A nanobody against ribosomal protein uL23, step by step

The target is the large ribosomal subunit protein uL23 from Microgenomates group, and the binder is a nanobody; residues are numbered sequentially along each chain.

Target sequence: MNIRILGKPVVTEKSMKESELGRYVFYVDRLATKGQIVQAFKDFFDVDVVRIHTITLPGQKERTGKRRVLKKASARKKALVTLKAGQKIAMFESETKAAA

Starting nanobody, the first working design: EVQLLESGGGLVQPGGSLRLSCAASGRISRMSRLAWFRQAPGKERELVSEIIFFDSINYADSVKGRFTISRDNSKNTLYLQMNSLKPEDTAVYYCNAVRAGNRRLYNYWGQGTLVTVSS

Backbone model:
């Protein structure tokens, strides 16, 4: 079973500052374990995760119609990872990726 | 080392359609960016469409609603479906793939395929 573990990075002013310290935030599969996430970072970015925290965000409710029928969106999961000293994921490093 | 080879270009009348393909020698499922660029004579290369990470898709305003980017990971192939072609779409179209790595971007380009839209 090929479960897609990594989603898109979380890009905010805070996350950009954190990336300078070797810390990154990505959306991940809701069912992903910390071990799977660590391996995915190695597979995708060739980086070693030395610390990981996961945060499960509740699904957002969607309103439909006047008599409101709650439609629960899927819960989302974020991973905050700290990389081995000296490692960085290149996507966060400079405007050179935008110029490419 | 990943190599990209575009195909599917050619001469087409205005209003016509073409589908471009970009075959990759490596796994495109690992790419942080898959994109199509184009360069018309005398102009700078410009982004046409991109898939960032898995499903974040962007289009240049000039092609929205007419072009569709897609990929088939099992065939390691990126596609660009071009409909309602106009003479101003005439350009060499390039496939681009970017893999984000440890302190390094791996940036791959194809050789390009020519698309000519004229009567």
């Amino acid at each position: 079973m090929n479960i897609r573990i990594l989603g898109k990075p979380v890009v905010t002013e805070k996350s950009m500052k954190e990336s300078e310290l070797g810390r990154y935030v990505f959306y991940v599969d809701r069912l992903a374990t910390k071990g799977q996430i660590v391996q995915a970072f190695k597979d995708f970015f060739d980086v070693d995760v030395v610390r990981i925290h996961t945060i499960t965000l509740p699904g957002q409710k969607e309103r439909t119609g006047k008599r409101r029928v709650l439609k629960k969106a899927s819960a989302r999961k974020k991973a905050l990872v700290t990389l081995k000293a000296g490692q960085k994921i290149a996507m966060f490093e400079s405007e050179t990726k935008a110029a490419a | 080392e990943v190599q990209l080879l575009e195909s599917g270009g050619g001469l087409v009348q205005p209003g016509g359609s073409l589908r471009l393909s970009c075959a990759a020698s490596g796994r495109i499922s690992r790419m942080s960016r898959l994109a199509w660029f184009r360069q018309a004579p005398g102009k700078e290369r410009e982004l046409v469409s991109e898939i960032i990470f898995f499903d974040s898709i962007n289009y240049a305003d000039s092609v929205k609603g007419r072009f569709t980017i897609s990929r088939d990971n099992s065939k390691n192939t990126l596609y660009l479906q071009m409909n309602s072609l106009k003479p101003e779409d005439t350009a060499v179209y390039y496939c681009n793939a970017v893999r984000a790595g440890n302190r390094r971007l791996y940036n791959y380009w194809g050789q390009g395929t020519l698309v000519t839209v004229s009567s």

These effects are computational: the structures are modelled, and each outcome is judged from the modelled interface, not from a laboratory assay.

Q: What happens with Ser29Asn/Gly101Val? In the binder's CDR1, Ser29 only grazes the target's Phe44. In CDR3, Gly101 has no side chain, and its backbone hydrogen-bonds to the backbone of the target's Ala90.

A: The pair is predicted to be deleterious, so the working design stays as it was. Asn29 still only grazes Phe44. Val101 now lies against the target's Phe45, but the backbone bond to Ala90 is gone, and so is the hydrogen bond from the binder's Arg30 to the backbone of Asp43. Valine's added bulk probably disturbs a spot where glycine fits, though the two mutations are not separated here.

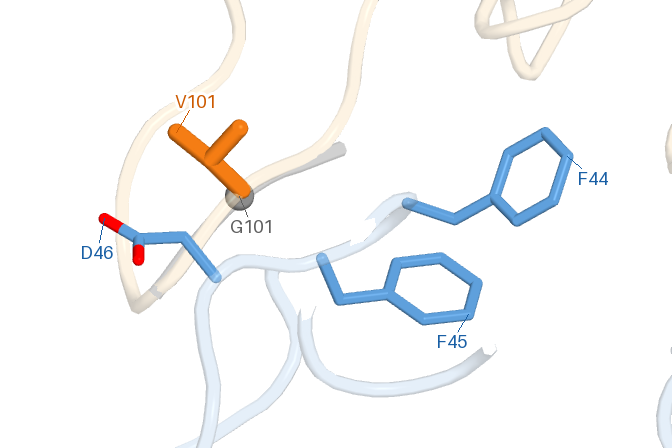
The binder's Gly101Val, with the old side chain in gray, the new one in orange and the target's Phe44, Phe45 and Asp46 in blue. Here and below, any dashes link polar atoms that lie close in one sampled model; the description keeps to bonds found in a majority of the models.

Q: And Gly101Asn/Arg103Tyr, both in CDR3? Gly101 holds the backbone of the target's Ala90. Arg103 does more: its side chain hydrogen-bonds to the backbone of Gly86, its backbone pairs with that of Lys88, and it lies along Lys88 despite their like charges.

A: Predicted binding is much weaker, and the working design is unchanged. The model cannot place either new residue with confidence, so there are no new contacts to read. One likely factor is that tyrosine lacks the charged, hydrogen-bonding end of arginine, but asparagine's bulk at 101 could matter as much.

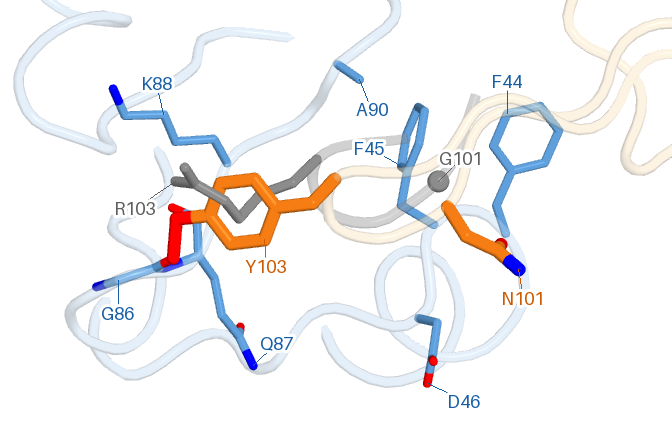
The binder's Arg103Tyr and Gly101Asn near the target's Phe45, Gly86, Lys88 and Ala90.

Q: Can CDR3 accept Asn102Gln, which keeps the same amide group on a longer side chain? Asn102 pairs backbone to backbone with the target's Phe45, its side chain hydrogen-bonds to the backbone of Lys88, and it rests against Val47 and Gln87.

A: Predicted affinity falls sharply, and Asn102 is kept. Gln102 has no reliable position in the model. Since the chemistry is nearly the same, the extra length is the likely problem.

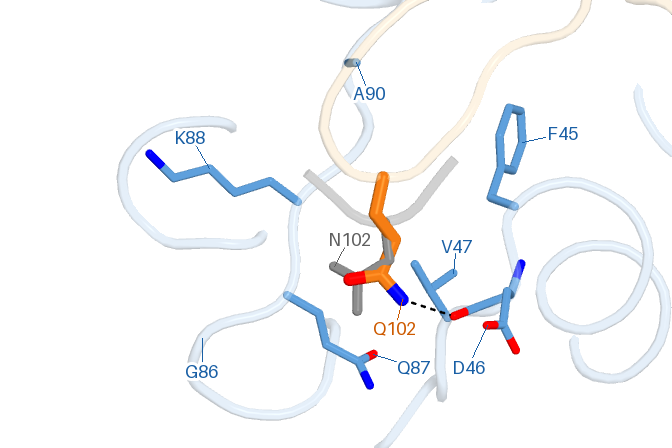
The binder's Asn102Gln beside the target's Phe45, Val47, Gln87 and Lys88.

Q: What does Phe54Tyr/Leu105Arg do? Phe54, in CDR2, sits against the target's Arg4, Leu6, Gly7 and Phe44. Leu105, in CDR3, covers Ala90 and Met91.

A: This pair is predicted to weaken binding, and neither mutation is carried forward. Tyr54 keeps only Arg4. Arg105 still touches Ala90 and gains a side-chain hydrogen bond to the backbone of Glu93, but it leaves Met91. Putting a charge where a greasy side chain met methionine may be costly; the step cannot say which mutation does the harm.

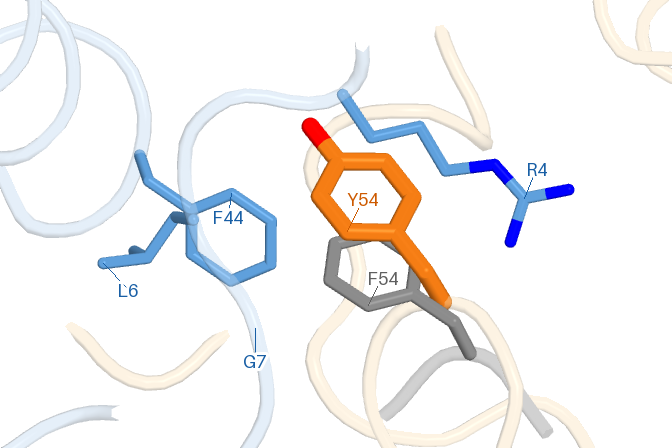
The binder's Phe54Tyr among the target's Arg4, Leu6, Gly7 and Phe44.

Q: Now two neighbours in CDR2 change together, Phe53Trp/Phe54Tyr. Phe53 is buried among the target's Lys8, Pro9, Phe26, Phe45 and Met91, while Phe54 covers Arg4, Leu6, Gly7 and Phe44. What follows?

A: The pair is predicted to be beneficial, and both mutations join the working design. The binder shifts a little on the target. Trp53 keeps Lys8, Pro9, Phe26 and Phe45 and trades Met91 for Phe92. Tyr54 keeps all its neighbours, and its backbone, not its ring, gains a hydrogen bond to Arg4. Tryptophan's larger aromatic surface plausibly suits this greasy patch, but the credit belongs to the pair.

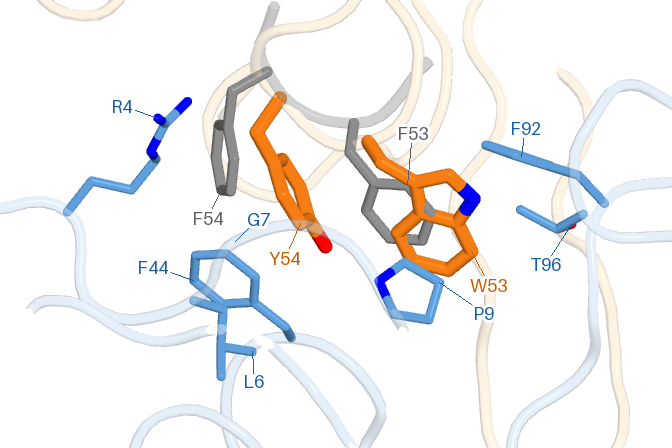
The binder's Phe53Trp and Phe54Tyr with the target's Arg4, Leu6, Pro9, Phe44 and Phe92.

Q: Would a large aromatic residue also suit CDR1, as Ser32Trp? In the working design the small Ser32 rests on the target's Phe92.

A: Predicted binding is weaker, and Ser32 stays. Trp32 moves onto Met91, and the whole binder shifts. The likely reason is size: a tryptophan needs room that a serine does not, and making that room seems to disturb the rest of the fit.

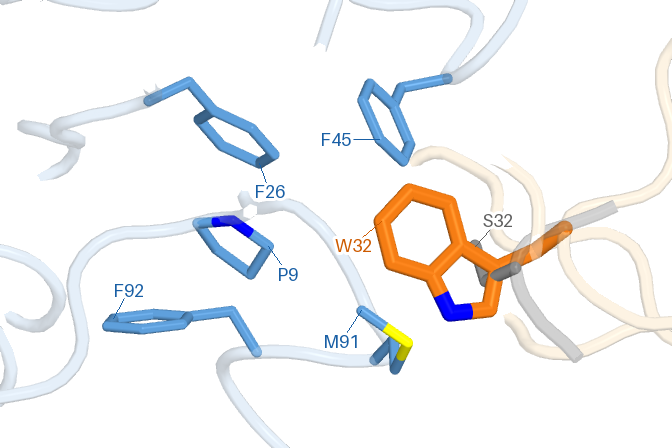
The binder's Ser32Trp near the target's Phe26, Phe45, Met91 and Phe92.

Q: How much does the shape of a greasy side chain matter at Leu105Ile? This CDR3 leucine sits on the target's Ala90.

A: The mutation is predicted to be neutral, and the working design keeps leucine. Ile105 touches Met91 instead, and the binder's Arg99 gains a side-chain hydrogen bond to the backbone of Asp43. The two residues are equal in size and both greasy, which probably explains the small effect.

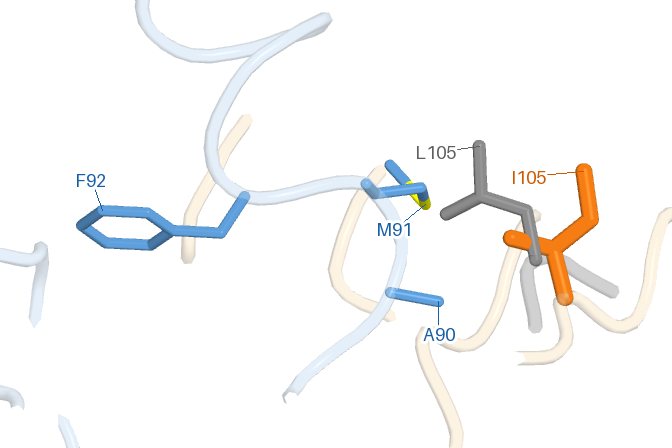
The binder's Leu105Ile beside the target's Ala90, Met91 and Phe92.

Q: Does CDR2 need a ring at position 53, or will any greasy side chain do? Trp53Ile tests this. Trp53 covers the target's Lys8, Pro9, Phe26, Phe45 and Phe92.

A: The change is predicted to be strongly deleterious, so Trp53 remains. Ile53 reaches Phe44, Phe45 and Met91 but gives up Lys8, Pro9, Phe26 and Phe92, and the binder moves. Isoleucine is greasy but much smaller and not aromatic, so it probably cannot fill the same space.

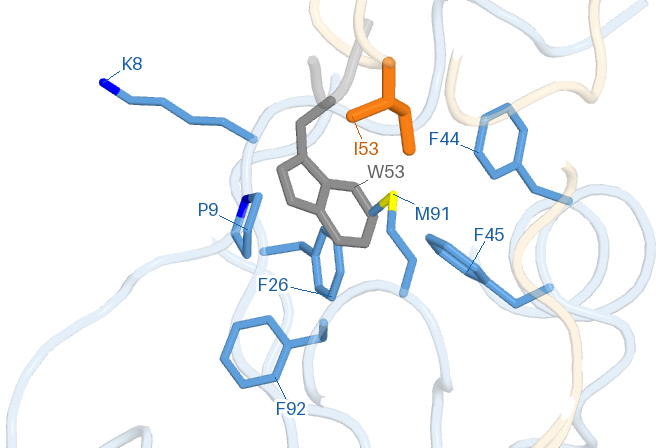
The binder's Trp53Ile with the target's Lys8, Pro9, Phe26, Phe45 and Phe92.

Q: What of Tyr54Val/Arg103Asp? In CDR2, Tyr54 covers the target's Arg4, Leu6, Gly7 and Phe44 and has its backbone bond to Arg4. In CDR3, Arg103 bonds through its side chain to the backbone of Gly86, and also pairs with and lies along Lys88.

A: Predicted affinity falls, and both old residues stay. Val54 loses Leu6 and the backbone bond to Arg4. Asp103 keeps its backbone pairing and its place along Lys88, but not the bond to Gly86; elsewhere, Trp53 leaves Phe26. An acid beside a lysine looks favorable on charge alone, yet it does not offset the losses. Valine's smaller, ringless side chain may contribute.

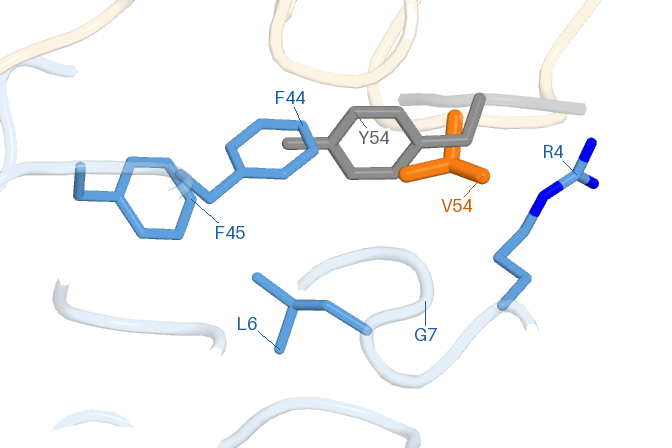
The binder's Tyr54Val near the target's Arg4, Leu6, Gly7 and Phe44.

Q: Ser32Leu/Trp53His changes CDR1 and CDR2 at once. Ser32 rests on the target's Phe92, and Trp53 covers Lys8, Pro9, Phe26, Phe45 and Phe92. How does the pair fare?

A: It is predicted to weaken binding, and the working design is unchanged. Leu32 moves onto Met91. His53 gains a side-chain hydrogen bond to the backbone of Leu6 but otherwise touches only Phe44, and the binder shifts. Histidine is a ring, but a smaller and more polar one, which probably suits a greasy patch less well; the part played by Leu32 is unknown.

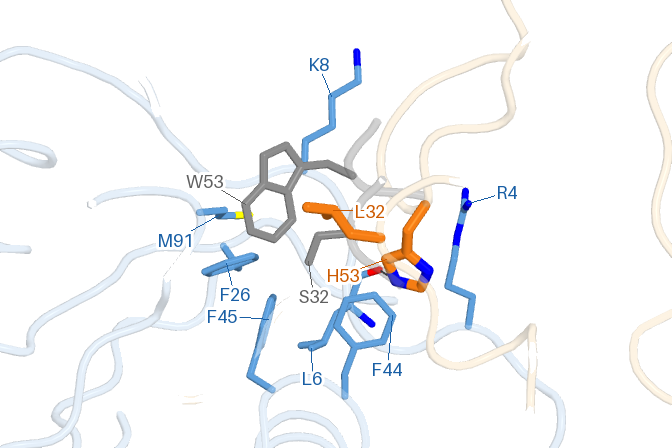
The binder's Trp53His and Ser32Leu with the target's Leu6, Lys8, Phe26, Phe44 and Met91.

Q: What if position 54 carries a positive charge? The step is Tyr54Lys/Arg104Leu. Tyr54 has its backbone bond to the target's Arg4 and covers Arg4, Leu6, Gly7 and Phe44; Arg104, in CDR3, just grazes Ala90.

A: Predicted binding is far weaker, and neither mutation is kept. The model settles on no dependable position for either new residue. A lysine near the target's Arg4 would set like charges together, a plausible part of the trouble, though Arg104Leu cannot be ruled out.

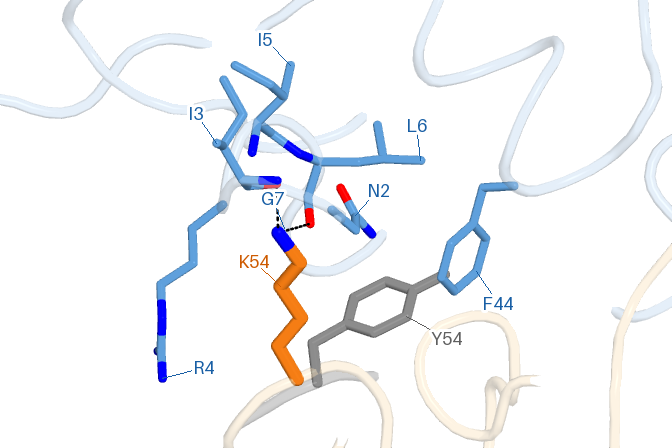
The binder's Tyr54Lys near the target's Arg4, Leu6, Gly7 and Phe44.

Q: Is a slight trim tolerated in CDR2, as Ile52Val? Ile52 touches the target's Phe92.

A: This one is predicted to be neutral, and isoleucine stays in the working design. Val52 has no lasting contact with the target, and the binder shifts. Valine is only slightly smaller and just as greasy, so the lost touch on Phe92 probably counts for little.

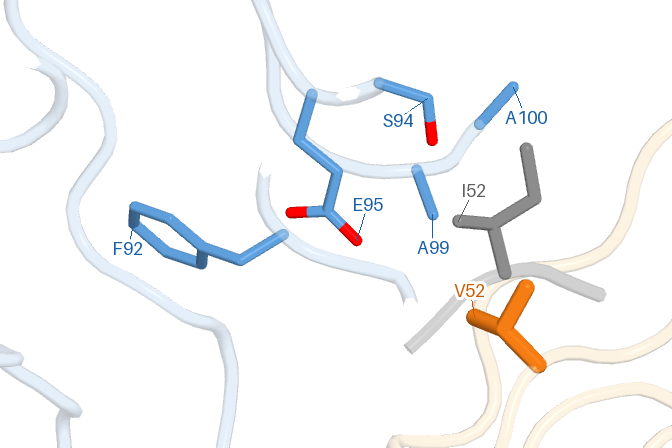
The binder's Ile52Val with the target's Phe92, Ser94 and Glu95.

Q: Early in CDR3, Val98 also rests on the target's Phe92. What does Val98Arg do, trading a greasy residue for a long, charged one?

A: It is predicted to strengthen binding, and Arg98 is carried forward with Trp53 and Tyr54. Yet Arg98 makes no steady contact of its own. The binder shifts, leaving Trp53 with a side-chain hydrogen bond to the backbone of Leu6 and packed among Pro9, Phe26, Phe44, Phe45 and Met91, while Tyr54 lies over Gly7, Lys8 and Pro9. The new placement may be what helps, but the contacts do not show why arginine would bring it about.

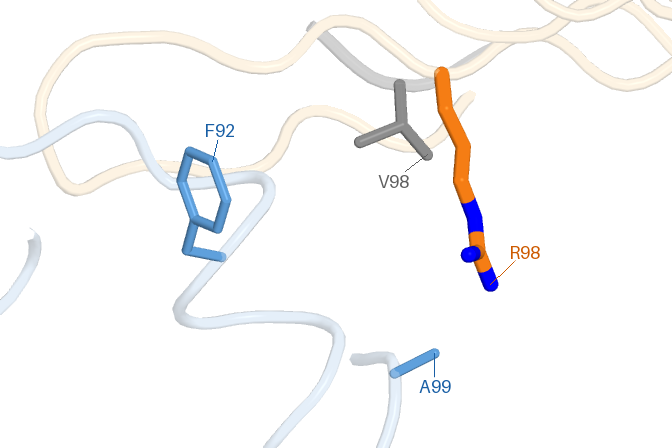
The binder's Val98Arg near the target's Phe92 and Ala99.

Q: Back at CDR3's glycine, what does Gly101Asp do on its own? Gly101 still pairs backbone to backbone with the target's Ala90.

A: The mutation is predicted to be severely deleterious, and glycine stays. Asp101 cannot be positioned with any confidence. It adds both bulk and charge, and bulk is the likelier common thread with the valine and asparagine tried here earlier.

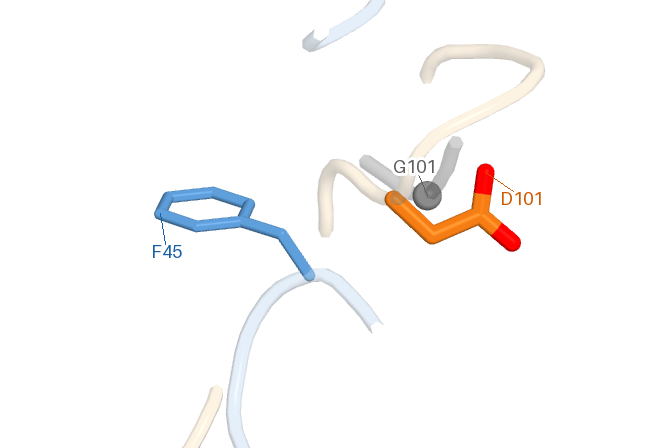
The binder's Gly101Asp beside the target's Phe45.

Q: What about Arg99Pro/Asn102Thr, also in CDR3? Arg99 grazes the target's Asp43, Phe44 and Asp46. Asn102 pairs with the backbone of Phe45, bonds through its side chain to the backbone of Lys88, and rests on Val47 and Gln87.

A: Predicted affinity drops heavily, and the working design keeps both residues. Neither replacement has a trustworthy position in the model. Proline stiffens the backbone and threonine lacks asparagine's amide; either could be to blame.

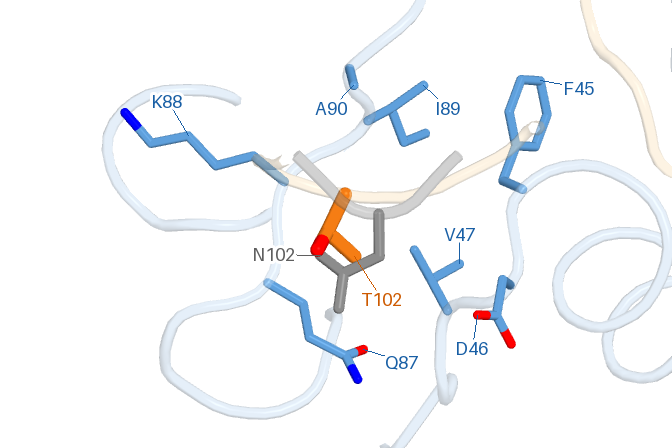
The binder's Asn102Thr near the target's Phe45, Val47, Gln87 and Lys88.

Q: Does the recent arginine matter for itself? Arg98Tyr/Arg104Lys replaces it while Arg104, which just grazes the target's Ala90, becomes another positive residue. Arg98 has no steady contact to lose.

A: The pair is predicted to weaken binding greatly, so both arginines stay. Tyr98 finds the target's Glu95, and Lys104 grazes Ala90 as before. The binder shifts: Trp53 gains Lys8 but loses Phe44 and its bond to Leu6, Tyr54 swaps Lys8 for Arg4, and Arg99 gains a bond to the backbone of Phe44. The disturbed CDR2 fit may explain the drop, but not which mutation causes it.

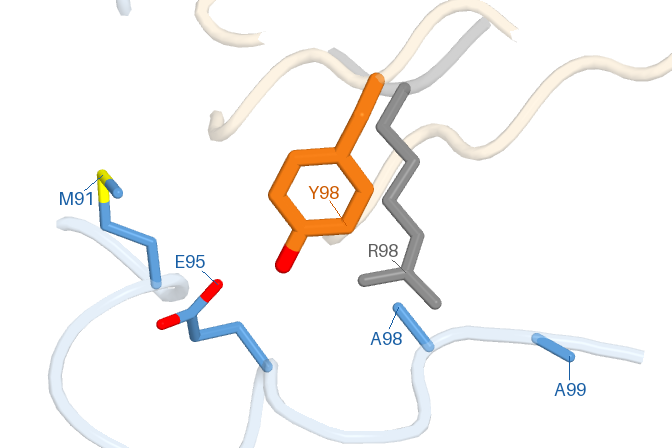
The binder's Arg98Tyr near the target's Met91, Glu95 and Ala99.

Q: Could a flexible greasy residue and an acid serve in CDR2, as Trp53Met/Tyr54Glu? Trp53 bonds to the backbone of the target's Leu6 and packs among Pro9, Phe26, Phe44, Phe45 and Met91; Tyr54 covers Gly7, Lys8 and Pro9.

A: Predicted binding is much weaker, and the two rings remain. Met53 still touches many neighbours, including Leu6, Lys8, Phe26 and Phe45, but loses Pro9 and the hydrogen bond. Glu54 sits on Arg4, an apparently good match of charges. Contact alone is evidently not enough; the loss of both aromatic rings is a plausible cause.

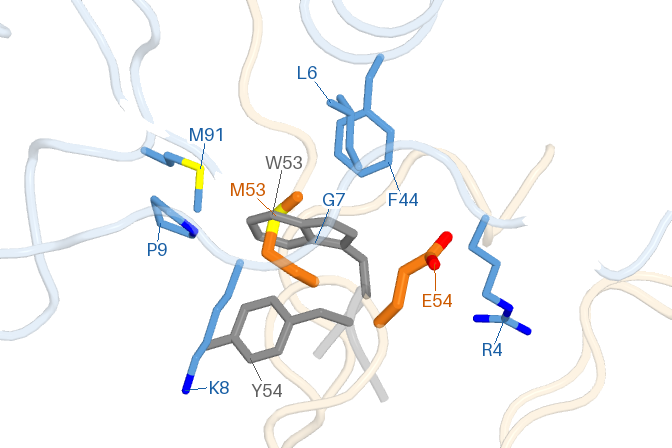
The binder's Trp53Met and Tyr54Glu with the target's Arg4, Leu6, Lys8, Pro9 and Phe44.

Q: Finally, what does Tyr54Asn do alone? Tyr54 lies over the target's Gly7, Lys8 and Pro9.

A: It is predicted to be strongly deleterious, and Tyr54 stays. Asn54 touches Phe44 instead. Trp53 gains Lys8 but loses its bond to Leu6, and the binder's Ala100 leaves Met91. Asparagine is polar but small and has no ring, so it probably cannot cover what tyrosine covers.

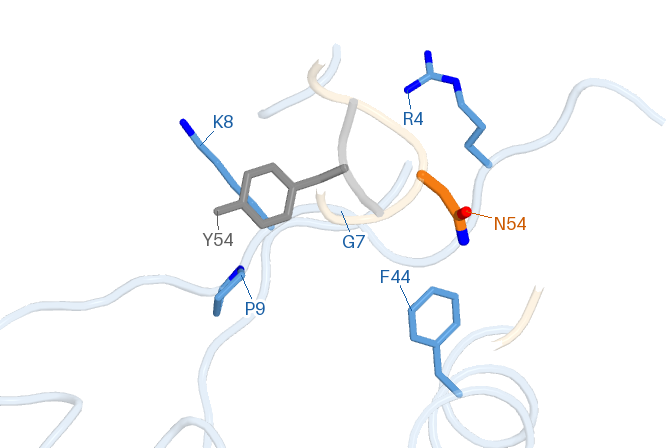
The binder's Tyr54Asn near the target's Arg4, Gly7, Lys8, Pro9 and Phe44.

The best design overall is therefore the starting nanobody with Phe53Trp/Phe54Tyr/Val98Arg. It is predicted to bind more strongly than the start, with moderate confidence in its modelled interface.

Final design: EVQLLESGGGLVQPGGSLRLSCAASGRISRMSRLAWFRQAPGKERELVSEIIWYDSINYADSVKGRFTISRDNSKNTLYLQMNSLKPEDTAVYYCNARRAGNRRLYNYWGQGTLVTVSS

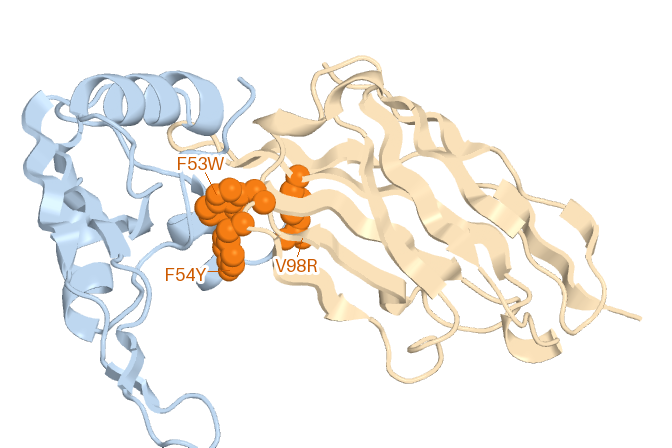
The whole modelled complex, with the target in pale blue, the binder in pale orange and the changed side chains, Trp53, Tyr54 and Arg98, as orange spheres.

So what does this target want from a binder? The predictions favor a broad aromatic residue at binder position 53, set among the target's Pro9, Phe26, Phe44, Phe45 and Met91. Isoleucine alone fares badly there, and histidine and methionine fare no better in pairs. Position 54 favors tyrosine beside that tryptophan; asparagine alone is costly, and valine, lysine and glutamate all appear in losing pairs.

In CDR3, the predictions favor glycine at 101, where every larger residue tried loses, and asparagine at 102, where even one extra carbon is costly. Arg103 is best kept for its bonds to Gly86 and Lys88, though it was only ever changed alongside another residue. Position 105 wants a greasy side chain, leucine or isoleucine; arginine there is doubtful, having been tried only in a pair. Arginine at 98 helps for reasons the contacts leave open. In CDR1, a small residue at 32 looks safer than a bulky one.

Above all, the predictions advise against judging a mutation by one attractive new contact: a matched charge or an added hydrogen bond repeatedly fails to make up for a disturbed fit.